Mutating a nanobody against a freshwater metagenome protein

The target is an unannotated protein from a freshwater metagenome, or possibly one domain of it: MAPVQVRGIPVAEAFEPYLLDLVKKFKKAGIRADIDTSDDRMQKKIRNAQLEKIPYMMIVGEDDQKAGTVSFRYRNGDQKNGINVDQAIEEILLAIKNRTQI

The starting binder is a nanobody, numbered sequentially along its chain: QVQLVESGGGLAKPGGSLRLSCVATGTISSIAYMGWYRQAPGKDRELVAEIYIDGKIYYADSVKGRFTISRDDAKNAVYLQMSDLKSEDTAVYYCNIFAWNPRGVIVYAGEYWGQGTRVTVSS

All structures and binding effects described here are computed, not measured.

According to the structural model, the first mutant, Y108G, increases binding to the target. Tyr108, in the binder's CDR3, only grazes target Gln79 and Asn81, and glycine makes no lasting contact. Elsewhere, binder Tyr58 gains a hold on target Asp40 and binder Ile106 settles against target Ile59, although binder Tyr37 loses its hydrogen bonds. Removing a bulky, little-used ring may let the loop sit more comfortably. This mutant becomes the running best.

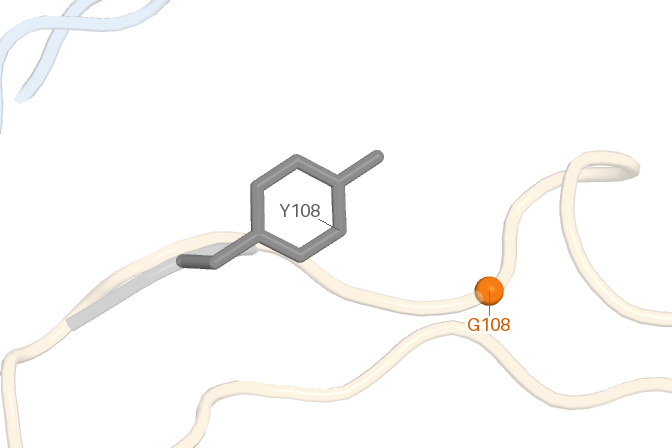
Y108G, with the old binder laid onto the new pose, the old side chain gray and the new one orange; target residues, blue in these close-ups, are too distant to appear here. Each close-up shows one of several predicted models, with close polar atoms joined by dashes; some don't hold up in repeat predictions, and the text doesn't count them.

Should the binder carry V105H, V107A and A109L, all in CDR3, its predicted affinity will fall sharply. His105 and Ala107 find no steady partner, and Leu109 merely brushes target Ile59 and Gln79. The pose shifts, and binder Ile106 loses both its packing on target Ile59 and its backbone hydrogen bond to target Gln79. The mutant is discarded.

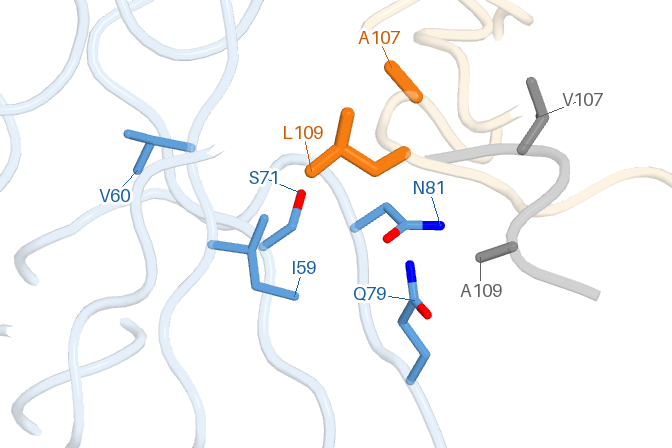
A109L and V107A near target Ile59, Gln79 and Asn81, with the old binder laid onto the new pose.

The Y33L, E50W, Y58W variant loses much of its predicted affinity, and no reliable complex emerges. In the running best, CDR1 Tyr33 packs on target Met42 and hydrogen-bonds to target Gln43. In CDR2, Glu50 forms a salt bridge with target Arg41, and Tyr58 lies against target Asp40 and Arg41. Leucine cannot supply the hydrogen bond and tryptophan cannot supply the charge, but the individual costs are unknown.

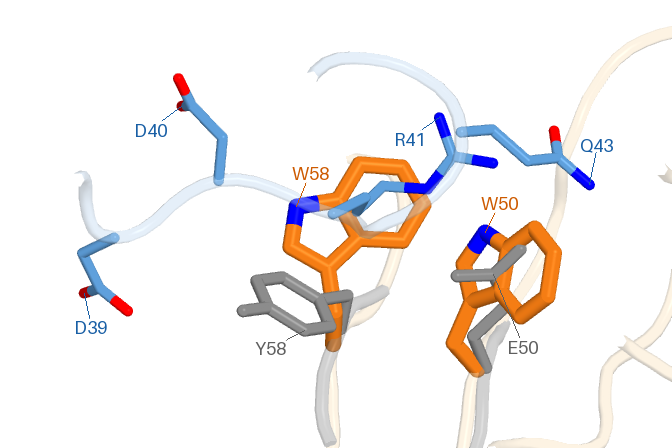
Y58W and E50W laid onto the earlier pose, beside target Asp39, Asp40, Arg41 and Gln43.

In the model, V107A alone greatly decreases binding. Neither valine nor alanine at this CDR3 position touches the target steadily, so direct contacts do not explain the result. The pose shifts, however, and binder Ile106 again lets go of target Ile59 and Gln79. Valine may help to shape the loop in this arrangement, and its removal could account for the second mutant's loss as well.

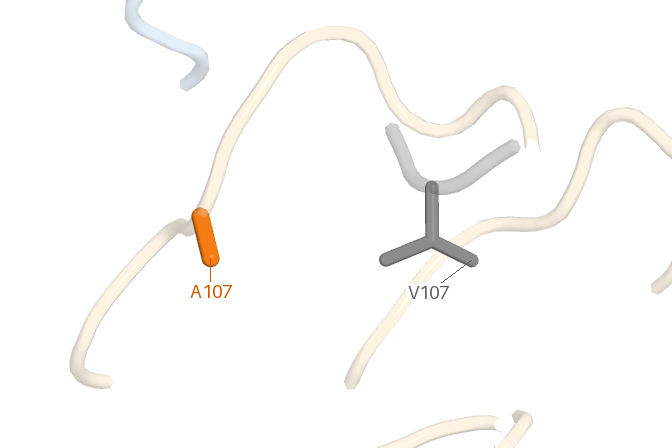
V107A, with the old binder laid onto the new pose and no target residue near enough to draw.

With Y52V, D54N and I106Y, the binder's affinity is expected to fall steeply. The model cannot place this mutant with confidence. In CDR2, Tyr52 had packed on target Met42 and hydrogen-bonded to its backbone, while Asp54 rested on target Ala12. In CDR3, Ile106 had lain against target Ile59 and Gln79. Valine lacks both the reach and the hydroxyl of Tyr52, a plausible cause among the three changes.

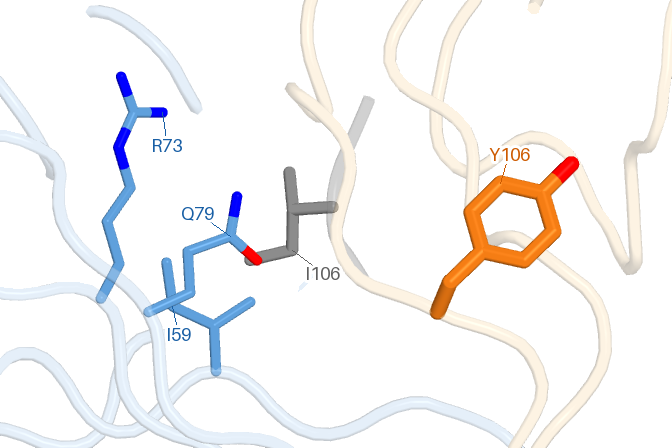
I106Y laid onto the earlier pose, with target Ile59, Arg73 and Gln79.

The P102R, A109L, G110E variant gains predicted affinity. All three mutations lie in CDR3. Where Pro102 had no steady contact, arginine forms a salt bridge with Asp63 on a target helix. Leu109 makes a backbone hydrogen bond to target Gln79, and Glu110 finds no partner. The pose shifts, bringing binder Trp100 onto target Phe15 and releasing binder Ile106 from target Ile59 and Gln79. The new charge pair is an appealing explanation, though it is not tested alone. All three mutations enter the running best.

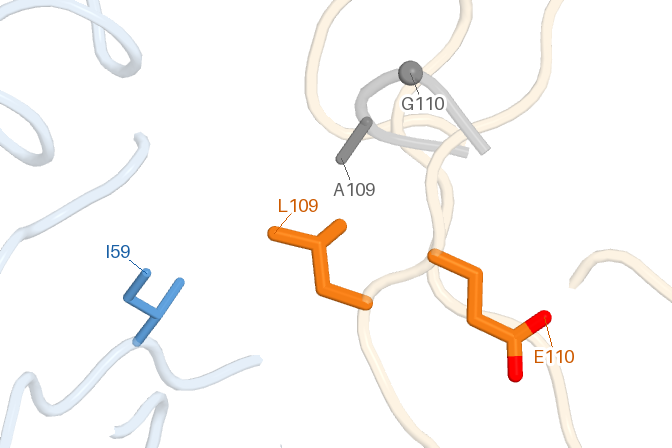
A109L and G110E near target Ile59, with the old binder laid onto the new pose.

The model indicates that Y33M, R102Q and V107I together greatly weaken binding. No dependable pose is found. Methionine lacks the hydroxyl that binder Tyr33 offers target Gln43, and neutral glutamine cannot keep the salt bridge from binder Arg102 to target Asp63. Isoleucine also enlarges binder Val107, which now packs on that same aspartate. Two separate parts of the interface are thus altered at once.

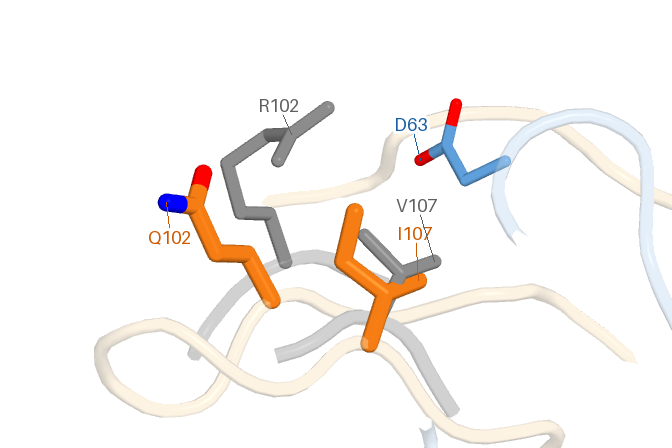
V107I and R102Q beside target Asp63.

If the binder takes Y58G, F98Q and I106F, its computed affinity will drop a long way. Glycine gives up all that binder Tyr58 did at target Asp40 and Arg41. In CDR3, Gln98 packs on target Met42 where phenylalanine had touched Gln43, and Phe106 adds contacts with target Ser71 and Asn81. But the pose shifts, and binder Tyr33, Leu47 and Tyr52 lose contacts along target Arg41 to Gln43. The CDR3 gains apparently cannot make up for a weaker grip there.

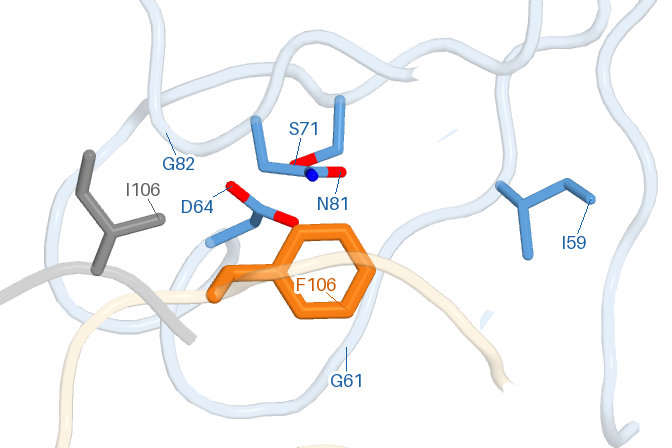
I106F among target residues including Ile59, Ser71 and Asn81.

The K56L, Y58F, I106K variant suffers a large loss of predicted affinity, with no convincing complex. Leucine removes the salt bridge from CDR2 Lys56 to target Asp39. Phenylalanine keeps the ring of binder Tyr58 but lacks a hydroxyl to bond with the backbone of target Asp40. Lysine puts a charge where binder Ile106 packed on target Asn81. The first two changes suggest that this acidic target loop needs polar partners, although the third may contribute.

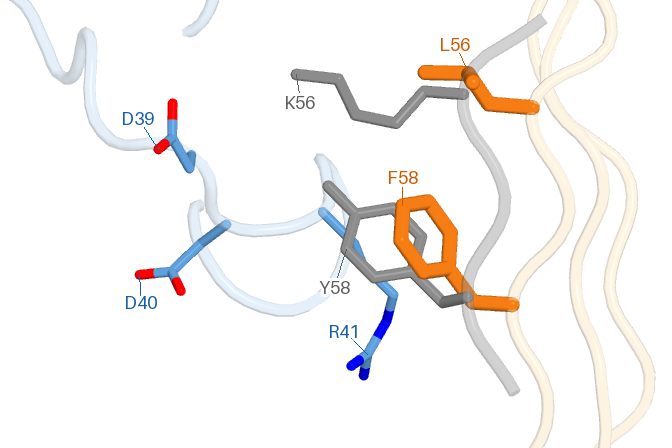
Y58F and K56L beside target Asp39, Asp40 and Arg41.

According to the model, W100L, V107T and L109N sharply decrease binding. The pose becomes uncertain. CDR3 Trp100 had spread across target Val11, Phe15 and Gly61, a nonpolar patch that leucine is probably too small to cover. The other mutations make polar residues of binder Val107, which packed on target Asp63, and binder Leu109, which bonded to target Gln79 through its backbone.

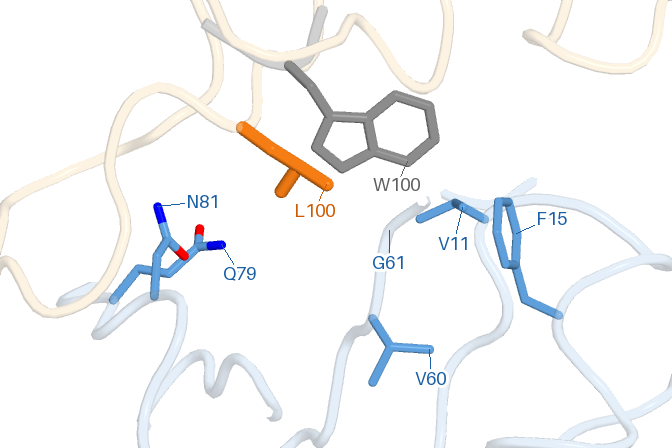
W100L with nearby target residues, including Val11, Phe15 and Gly61.

Should the present running best carry V107A, its predicted affinity will hold about steady. Valine's packing on target Asp63 gives way to a backbone hydrogen bond with the same residue, and binder Ile106 picks up contacts with target Asp63 and Gly82. A mutation that was costly earlier is now tolerated, presumably because CDR3 sits differently. With no clear gain, Val107 stays.

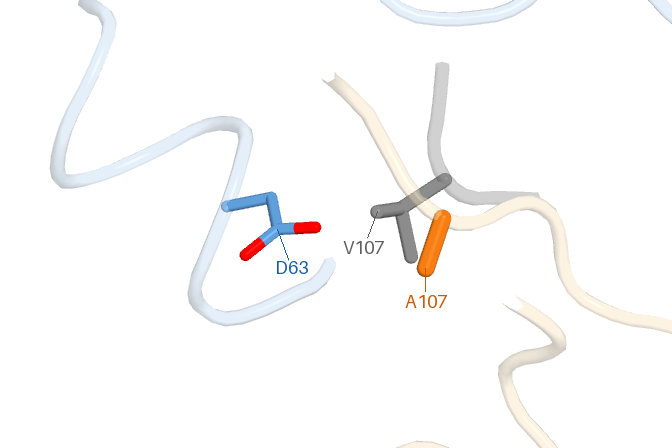
V107A beside target Asp63.

The Y33N, F98Y, L109K variant loses a great deal of predicted affinity and has no trustworthy pose. Asparagine is probably too short to stand in for binder Tyr33 at target Met42 and Gln43. Tyrosine adds a hydroxyl where binder Phe98 packs on Gln43, and lysine adds a charge at binder position 109, whose bond to target Gln79 needs only the backbone. Blame cannot be apportioned among them.

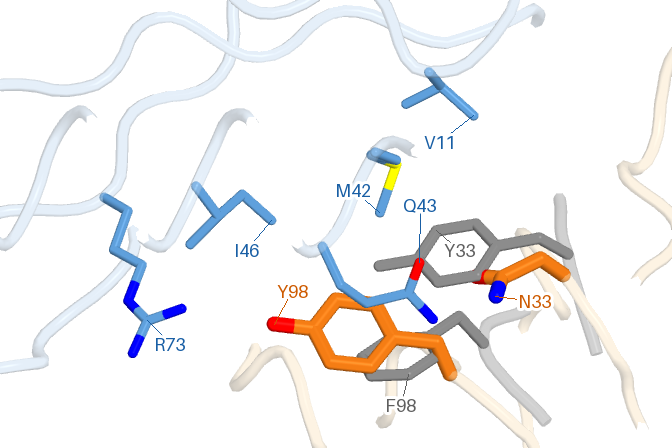
F98Y and Y33N with surrounding target residues, including Val11, Met42 and Gln43.

In the model, W100L, G108S and L109R decrease binding. Binder Arg109 keeps the backbone bond to target Gln79, adds salt bridges with target Asp63 and Asp64, and hydrogen-bonds to the backbone of target Ile59. Yet binder Leu100 only skims target Val11 and Gly61 and misses Phe15, while binder Ser108 just grazes target Gln79 and Asn81. Binder Ile106 and Val107 also lose packing. New charge pairs seem not to repay the lost close fit, and the running best is unchanged.

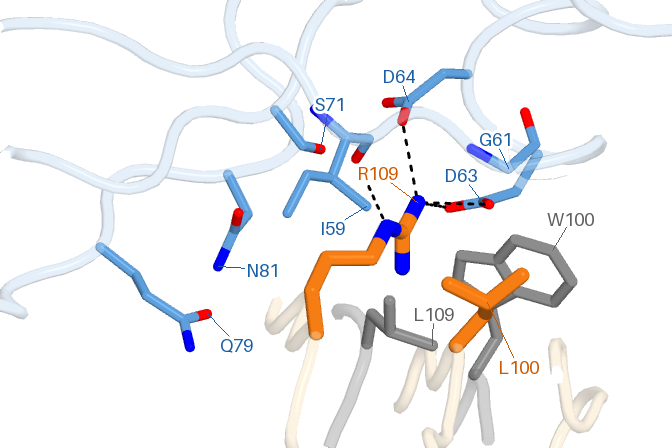
L109R and W100L with target residues including Ile59, Gly61, Asp63, Asp64 and Gln79.

Given K56V, W100F and R102K, the binder's affinity is predicted to fall steeply. No confident placement results. Valine cannot replace the charge of binder Lys56 at target Asp39. The other changes look conservative, but phenylalanine offers the target's Val11 patch less surface than tryptophan, and lysine has less reach than arginine toward target Asp63. Small compromises at several contacts may add up.

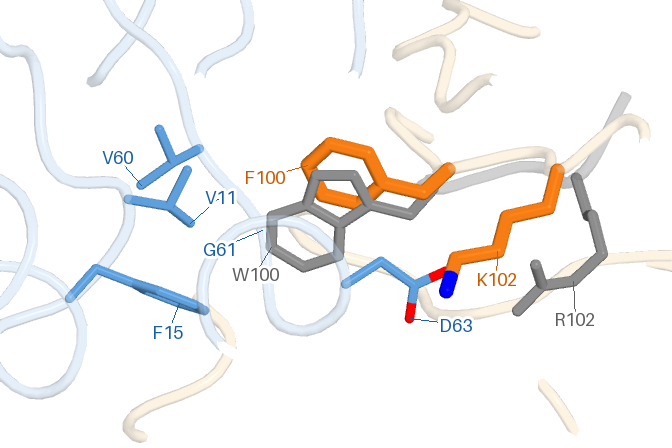
W100F and R102K laid onto the earlier pose, with target Val11, Phe15, Gly61 and Asp63.

The Y52P variant loses much of its predicted affinity, and this one mutation is enough to leave the complex unresolved. Binder Tyr52 both packs on target Met42 and hydrogen-bonds to its backbone. Proline is unlikely to do either and may also distort CDR2. Together with the earlier mutant containing Y52V, this suggests that the position needs a long aromatic side chain with a polar tip.

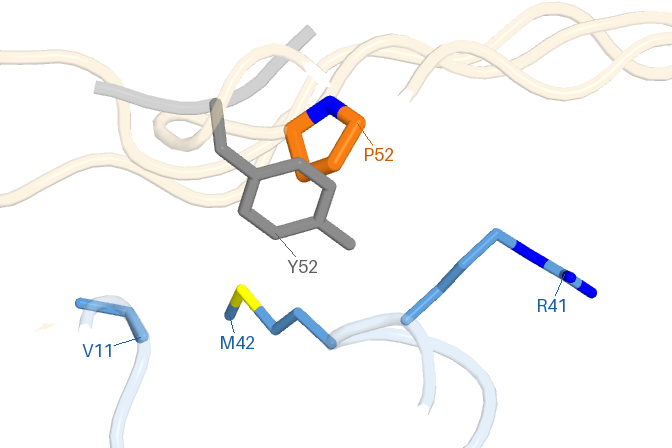
Y52P near target Val11, Arg41 and Met42.

According to the structural model, D54G, F98N and V105H increase binding. None of the new residues touches the target steadily, and the packing of binder Asp54 on target Ala12 and binder Phe98 on target Gln43 disappears. Instead, binder Tyr52 reaches target Val11, and framework Tyr37 replaces binder Tyr33 as the hydrogen-bond partner of target Gln43. The smaller side chains may let neighbors settle, but the contacts do not show which mutation helps. All three are kept.

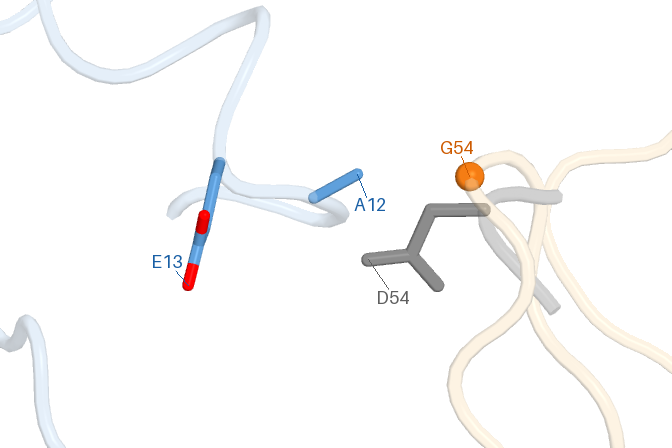
D54G beside target Ala12 and Glu13.

This mutant is the best design overall. It carries D54G, F98N, P102R, V105H, Y108G, A109L and G110E, and is predicted to bind far better than the starting nanobody, with a confidently modelled interface.

Its sequence is: QVQLVESGGGLAKPGGSLRLSCVATGTISSIAYMGWYRQAPGKDRELVAEIYIGGKIYYADSVKGRFTISRDDAKNAVYLQMSDLKSEDTAVYYCNINAWNRRGHIVGLEEYWGQGTRVTVSS

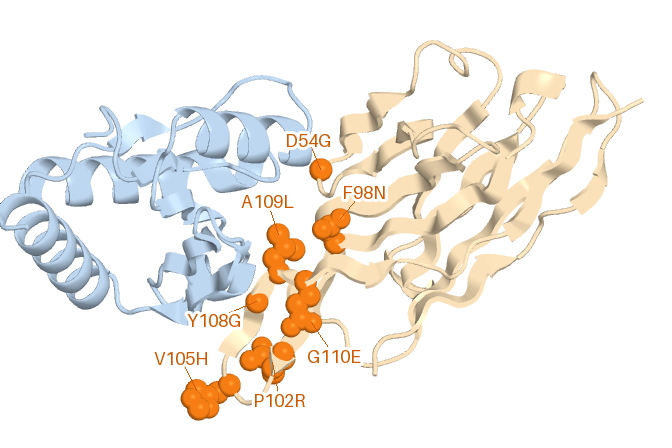
The final complex, with the target pale blue, the binder pale orange and the side chains that differ from the start as orange spheres.

The predictions favor a binder that grips the target from Asp39 to Gln43 with complementary charges and tyrosines. Binder Lys56 pairs with target Asp39, and binder Glu50 with target Arg41, on which framework Leu47 also packs. Binder Tyr33, Tyr52 and Tyr58 provide flat packing surfaces, while Tyr37, Tyr52 and Tyr58 provide hydrogen bonds. In CDR3, the predictions favor a large aromatic residue at position 100 for target Val11, Phe15 and Gly61, and arginine at 102 for target Asp63. Moderate-sized nonpolar residues at 106 and 107 suit packing on target Asn81 and Asp63, and the backbone at 109 bonds to target Gln79. Binder positions 54, 98 and 108 need no large side chain, and glycine is preferred to tyrosine at 108.

The predictions argue against replacing binder Tyr33, Tyr52 or Tyr58, shrinking Trp100, or removing the paired charges, even in exchange for new contacts elsewhere. Among these positions only Tyr52 is tested alone, so the others rest on combined mutants. Tolerance at position 107 depends on the rest of CDR3 and is best checked again whenever that loop changes.